Our target was a class I SAM-dependent methyltransferase from Bacillaceae, possibly just one domain of it: MDFTKNHKINLTKEMETLLISLKAKAKDSFSKHSNLHDKKAADILQMIDYDFEKLSHFGNEMMVIRAKQLDTWLQEFIKKQPDAIVLNLGCGLDTRIVRINPPSTIQWFDVDFPEVIDLRKSFFPIKKATR

We started from this 80-residue minibinder: DEDDEELEKAFKNKGIPLSDEEKKKIKDFLRYVKKEFGKDSKEFKAIKSILFDMLKSKDKKSSDLLKKILKGKFAILISN

Backbone model:
């Protein structure tokens, strides 16, 4: 079993809001009745040296439900148009591309500020154009 | 519309072979995105930047992406 090393990450206030969504999805993955089954979010959470108990949990269930609704709509869209463009705006540390696992014919863009995309590279291989 | 004027300059200056119908579809696409997200939103600004980069580039990847936009083969999501 390979162990990933923990990464020490310096955060700005803007970057700390990314962790709220990540924690919500990781917490969902531990539930017996998980909506997203987002193991990648749980893995990323364990790689970050941060006190996640400091983060607000307000709205966490709604974040997960909304993410599931969007995943469902996107999966249906991809079935109908397996060679389309997907623009995933404000991607943060979201793991939607892993949850969806789109066919290689999809052109996927994870879009955020450059410093967020740089942080994201620590946890995801770069296979598609990002902003 | 100020974005329409900016698009007309991009169409003329780059020499991309676009029909009048295709130019209209590109204008309609950008207007739709502006209406959906608002002219001052980061979402609109990001999509506009991507579109203008496609119009400036002559490589095959940019041409293929532009063709997909013209055919309505795209999904836009706010990830949160």
């Amino acid at each position: 079993m390979d162990f990933t090393k923990n990464h020490k990450i310096n955060l700005t206030k803007e970057m700390e809001t990314l962790l709220i969504s990540l924690k919500a999805k990781a917490k969902d993955s531990f539930s017996k009745h998980s909506n997203l089954h987002d193991k990648k979010a749980a893995d990323i959470l364990q790689m970050i040296d941060y006190d996640f108990e400091k983060l607000s949990h307000f709205g966490n269930e709604m974040m997960v439900i909304r993410a599931k609704q969007l995943d469902t709509w996107l999966q249906e869209f991809i079935k109908k148009q397996p060679d389309a463009i997907v623009l995933n705006l404000g991607c943060g540390l979201d793991t939607r591309i892993v949850r969806i696992n789109p066919p290689s014919t999809i052109q996927w863009f994870d879009v955020d500020f450059p410093e967020v995309i740089d942080l994201r590279k620590s946890f995801f291989p770069i296979k598609k154009a990002t902003r | 519309d100020e974005d329409d004027e900016e698009l007309e300059k991009a169409f003329k200056n780059k020499g991309i072979p676009l029909s009048d119908e295709e130019k209209k579809k590109i204008k309609d696409f950008l207007r739709y995105v502006k209406k959906e997200f608002g002219k001052d939103s980061k979402e609109f600004k990001a999509i506009k930047s991507i579109l203008f980069d496609m119009l400036k580039s002559k490589d095959k990847k940019s041409s293929d992406l532009l063709k997909k936009i013209l055919k309505g083969k795209f999904a836009i999501l706010i990830s949160n």

At the site, the binder's strand paired with the target strand running from I85 to L89. Binder helix 3 lay against target L89, F113 and R131, and helix 4 against I85 and Q107. All structures and outcomes here were computed, and none was measured.

We began with L65I, in helix 4, where the leucine rested on target I85 and Q107. The resulting binder was predicted to be comparable to the start, which remained the current lead. Isoleucine kept I85 and traded Q107 for F109, apparently an even exchange.

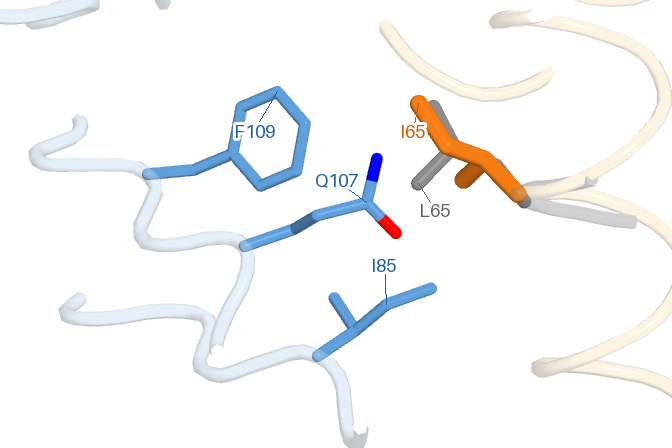
L65I, with the old side chain gray, the new one orange, and target I85, Q107 and F109 blue. These views use one predicted model apiece and draw its polar contacts as dashes; the description keeps to bonds found in a majority of the models.

Next came E43Y and A46Q in helix 3, where E43 touched target L89 and A46 grazed V111. Together they favored predicted binding, and both were kept. Tyrosine stayed on L89, plausibly a better neighbor for leucine than a charged group, while glutamine reached V111 more fully. Either could explain the gain.

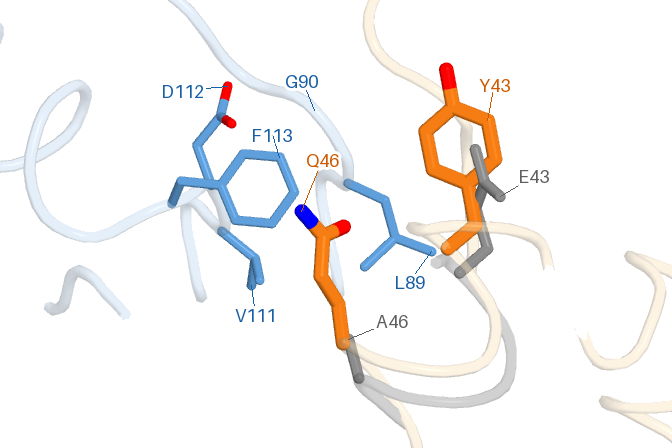
E43Y and A46Q beside target L89, G90, V111, D112 and F113.

L65T replaced a leucine that now touched target I85, Q107 and F109. After this change the binder was expected to bind tighter, and it became the current lead. Threonine held I85 and hydrogen-bonded to Q107, so its hydroxyl may suit this partly polar spot in a way isoleucine could not.

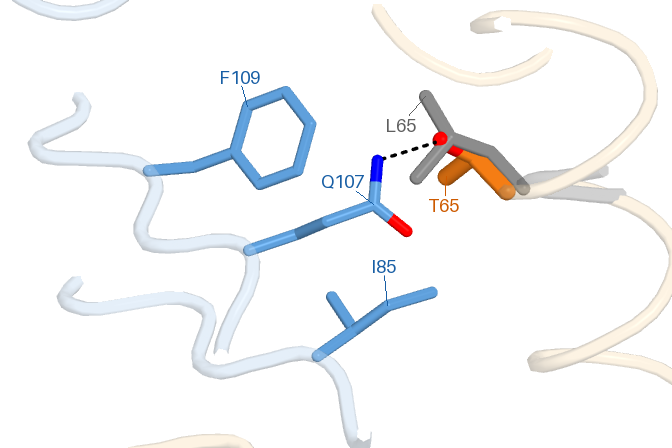
L65T with target I85, Q107 and F109.

The next design combined K42P, L77M and S79E. Binder K42 lay on target F113, strand residue L77 touched L74, and loop residue S79 hydrogen-bonded to D94 and R96. The predicted outlook was negative, and the changes were dropped. Methionine added target L70 and W73, and glutamate formed salt bridges with K25 and R96 but sat near negatively charged D94. That repulsion, or proline in helix 3, may have outweighed the gains.

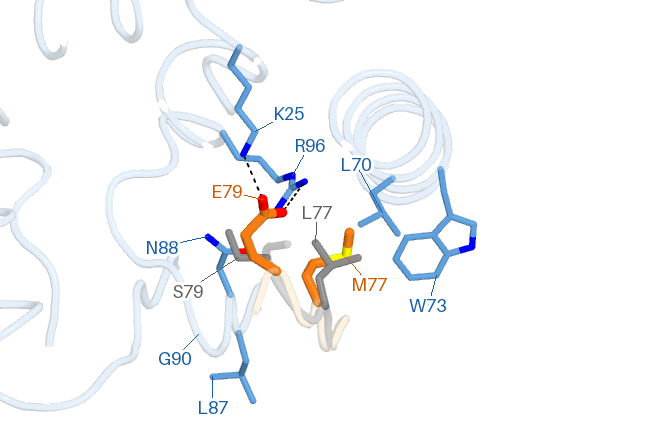
L77M and S79E among target K25, L70, W73 and R96.

I47V and I50L altered helix 3 where it met target L89 and V111, respectively. Modelled affinity improved on the current lead, and both changes went forward. Valine retained L89, while leucine lay on F109 instead of V111, suggesting a better fit against the target's hydrophobic sheet.

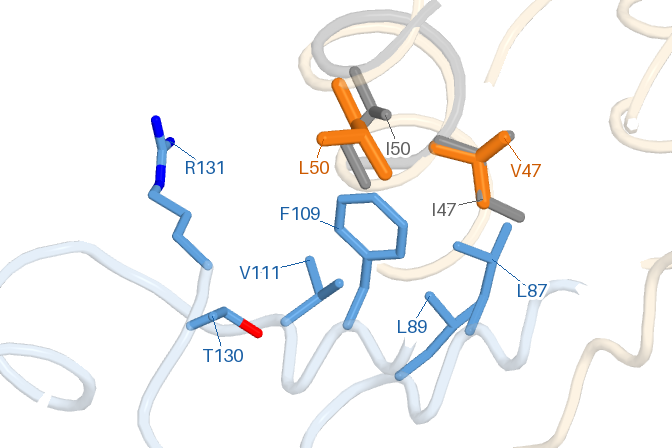
I47V and I50L against target L87, L89, F109 and V111.

In the binder's strand, A75Q and L77H replaced an alanine touching target W73 and F77 and a leucine touching N88 and R96. This binder was predicted to be far weaker and was set aside. Backbone pairing survived, but glutamine now met target L74 and F77, and histidine L70 and L74. Burying polar groups among those hydrophobic residues was probably costly.

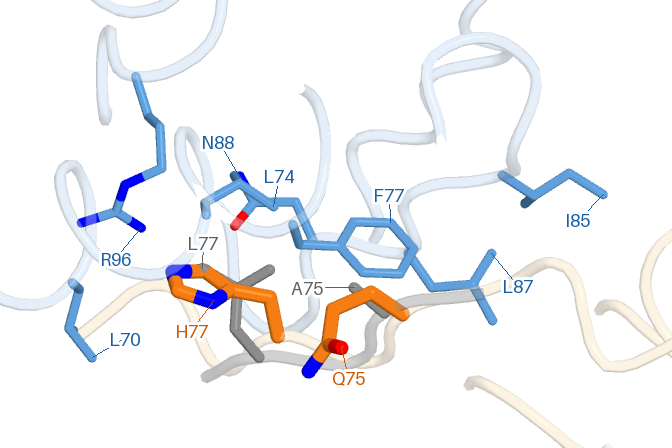
A75Q and L77H near target L70, L74, F77, N88 and R96.

S49A removed a helix 3 hydroxyl from a residue that only brushed target R131. Applied to the current lead, it was computed to be neutral and was not adopted. Alanine made no steady contact, so there seemed little to lose.

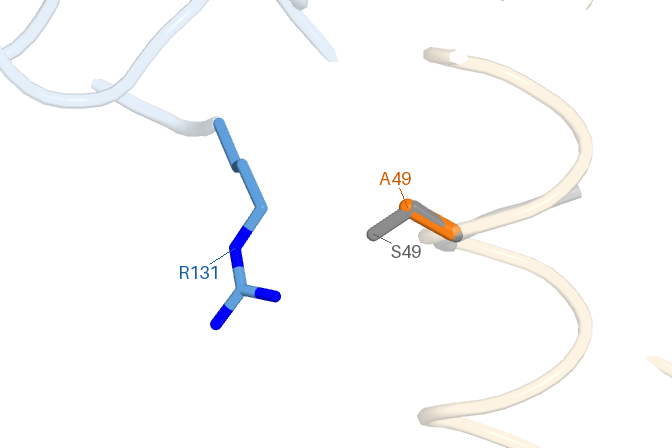
S49A beside target R131.

K61E and I69L changed helix 4 residues that skimmed target Q107 and I85, respectively. The binder was expected to bind as before, and the current lead stood. Both replacements remained at the fringe, which probably explains it.

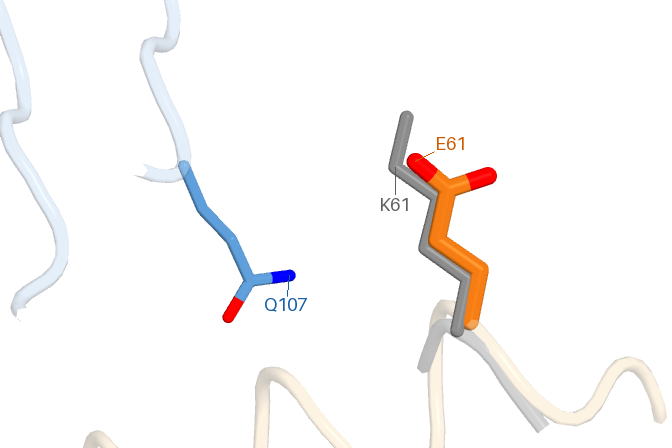
K61E beside target Q107.

Then came Q46N, K61F and K68R. Binder Q46 touched target V111 and hydrogen-bonded to the G90 backbone, K61 hardly reached Q107, and K68 bonded to Q107 and the D83 backbone. The computed outlook was positive, making this the current lead. Asparagine kept only V111, phenylalanine covered target Q107, F109 and R131, and arginine bonded to the backbones of D83, A84 and T105. Aromatic packing and arginine's spread of hydrogen-bond donors may both have helped, though neither was tested alone. Elsewhere, binder K42 gained a salt bridge to target D112, while binder D53 lost its bridge to R131.

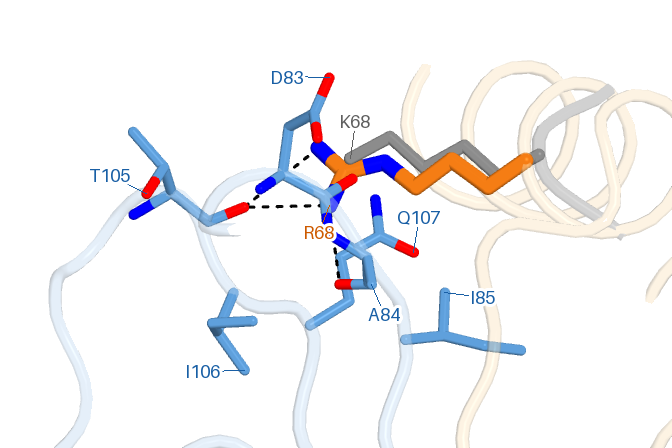
K68R with target D83, A84, I85, T105 and Q107.

N80E changed the binder's C-terminal residue, which hydrogen-bonded to target S21 and, through its backbone, R66. Predicted affinity showed no real departure from the current lead, which stayed. Only the R66 bond remained, suggesting that the S21 bond mattered little.

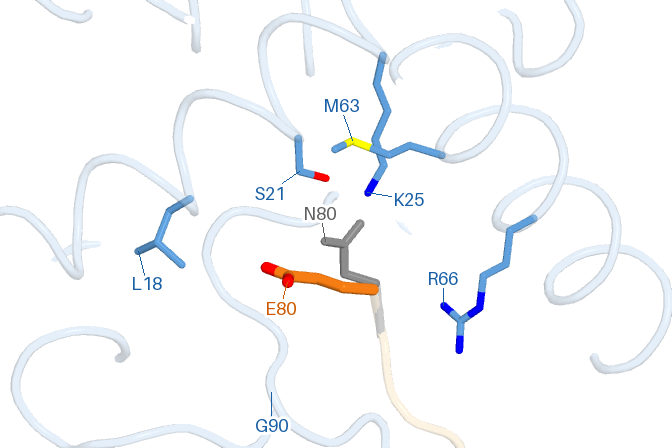
N80E near target S21, K25 and R66.

S62D, K73Y and A75T followed. Binder S62 grazed target R131, K73 formed a salt bridge with D83, and A75 sat against W73 and F77. This binder was modelled as much weaker and was discarded. Aspartate found no steady partner, tyrosine lost D83 and A84, threonine added V86, and the binder shifted on the target. The missing salt bridge was one plausible cause.

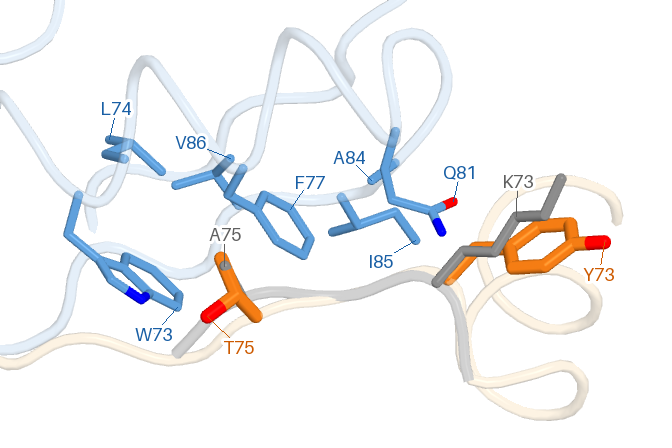
K73Y and A75T among target W73, F77, A84 and V86.

Another design joined K42H, D64P and R68E. Binder K42 paired with target D112, D64 hydrogen-bonded to Q107, and R68 held the backbone of D83, A84 and T105. These changes strongly disfavored predicted binding and were dropped. All those polar links disappeared, and binder F61 lost target Q107 and F109. Glutamate cannot donate arginine's hydrogen bonds, and proline may also have distorted helix 4.

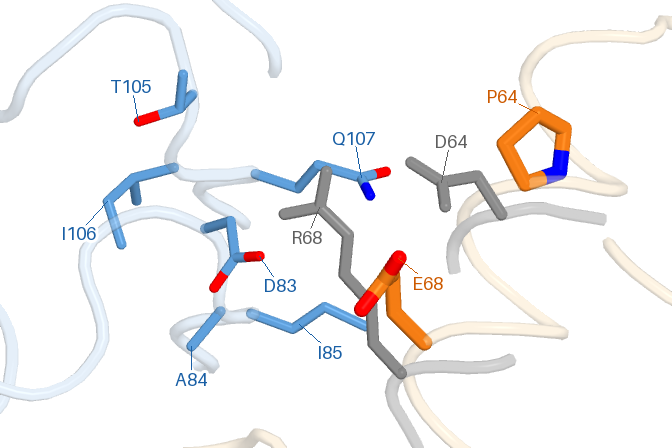
D64P and R68E near target D83, A84, T105 and Q107.

Back in helix 3, N46E and L50F replaced residues resting on target V111 and F109. Afterward, binding was expected to be much the same, so neither was kept. Phenylalanine added target I85 and L87, while glutamate bonded to the G90 backbone but approached D112. Extra contact and charge repulsion may have cancelled.

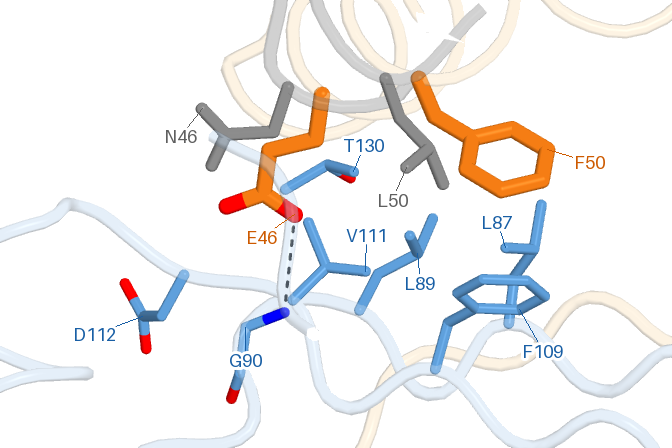
N46E and L50F with target L87, G90, F109, V111 and D112.

R68Q and N80W replaced the arginine holding the target's loops and the asparagine bonded to target S21 and R66. The predicted outlook was strongly negative, and the current lead stood. Glutamine kept the D83 backbone bond but lost A84 and T105, and tryptophan only skimmed R66 and L70. Since N80E had been tolerated, losing arginine seemed the likelier cause, although tryptophan also gave up the R66 bond.

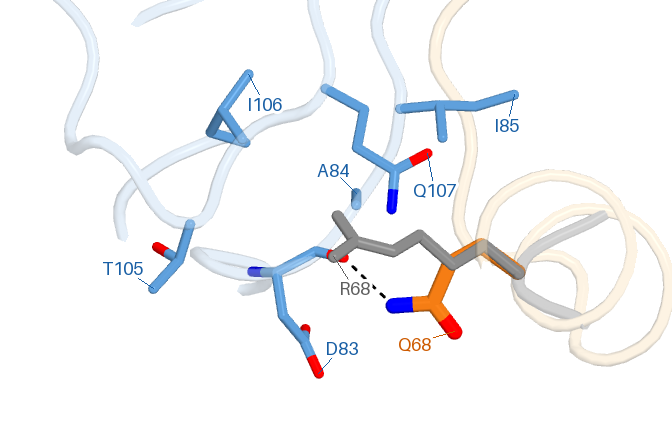
R68Q beside target D83, A84, I85 and T105.

V47F and L50I changed the helix 3 residues lying on target L89 and F109. Computed affinity declined sharply, and both were rejected. Phenylalanine met L87 instead of L89, and isoleucine returned to V111. The ring may have been too bulky there, though its effect could not be separated from the reversal at position 50.

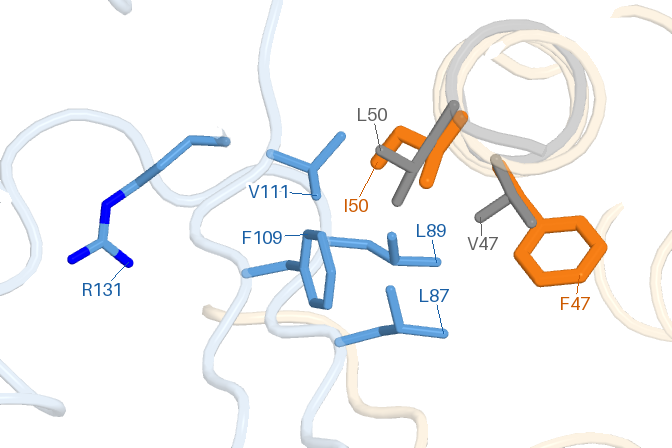
V47F and L50I against target L87, L89, F109 and V111.

A75W enlarged the strand alanine facing target W73 and F77. This binder was predicted to be comparable to the current lead and was not taken forward. Tryptophan added target L74 and preserved the backbone pairing, so there seemed to be room. The contacts did not explain why the extra packing brought no gain.

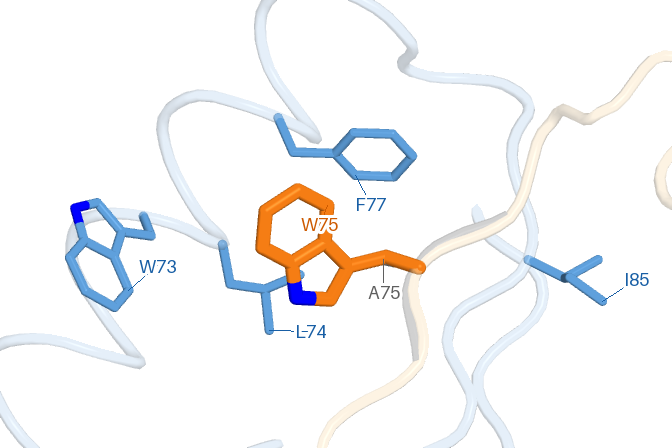
A75W with target W73, L74, F77 and I85.

The best design overall carried E43Y, A46N, I47V, I50L, K61F, L65T and K68R. It had a confidently modelled interface and was predicted to bind far better than the start: DEDDEELEKAFKNKGIPLSDEEKKKIKDFLRYVKKEFGKDSKYFKNVKSLLFDMLKSKDKFSSDTLKRILKGKFAILISN

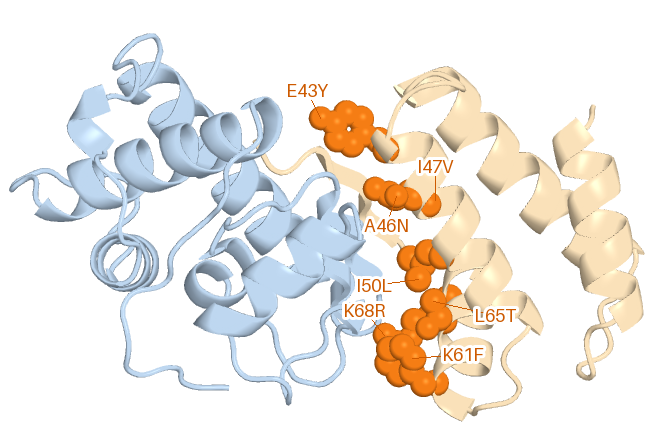
The final complex, with the target pale blue, the binder pale orange, and side chains that differ from the start as orange spheres.

So what does this target want? The predictions favored a binder whose backbone at positions 73 to 79 pairs with target I85, L87 and L89, supported by helices covering the sheet. In helix 3, that meant Y43 and a compact V47 on target L89, with leucine at 50 on F109. In helix 4, it meant an aromatic at 61, threonine at 65 bonding to target Q107, and arginine at 68 reaching the loop backbones. Of these gains, only the threonine's was isolated.

The favored design also kept lysines at 42 and 73 opposite target D112 and D83, and a small, neutral S79 beside D94. Judging from combined changes, the predictions argued against prolines in the helices, polar residues at 75 and 77, bulk at 47, negative charge at 79, and glutamate or glutamine at 68.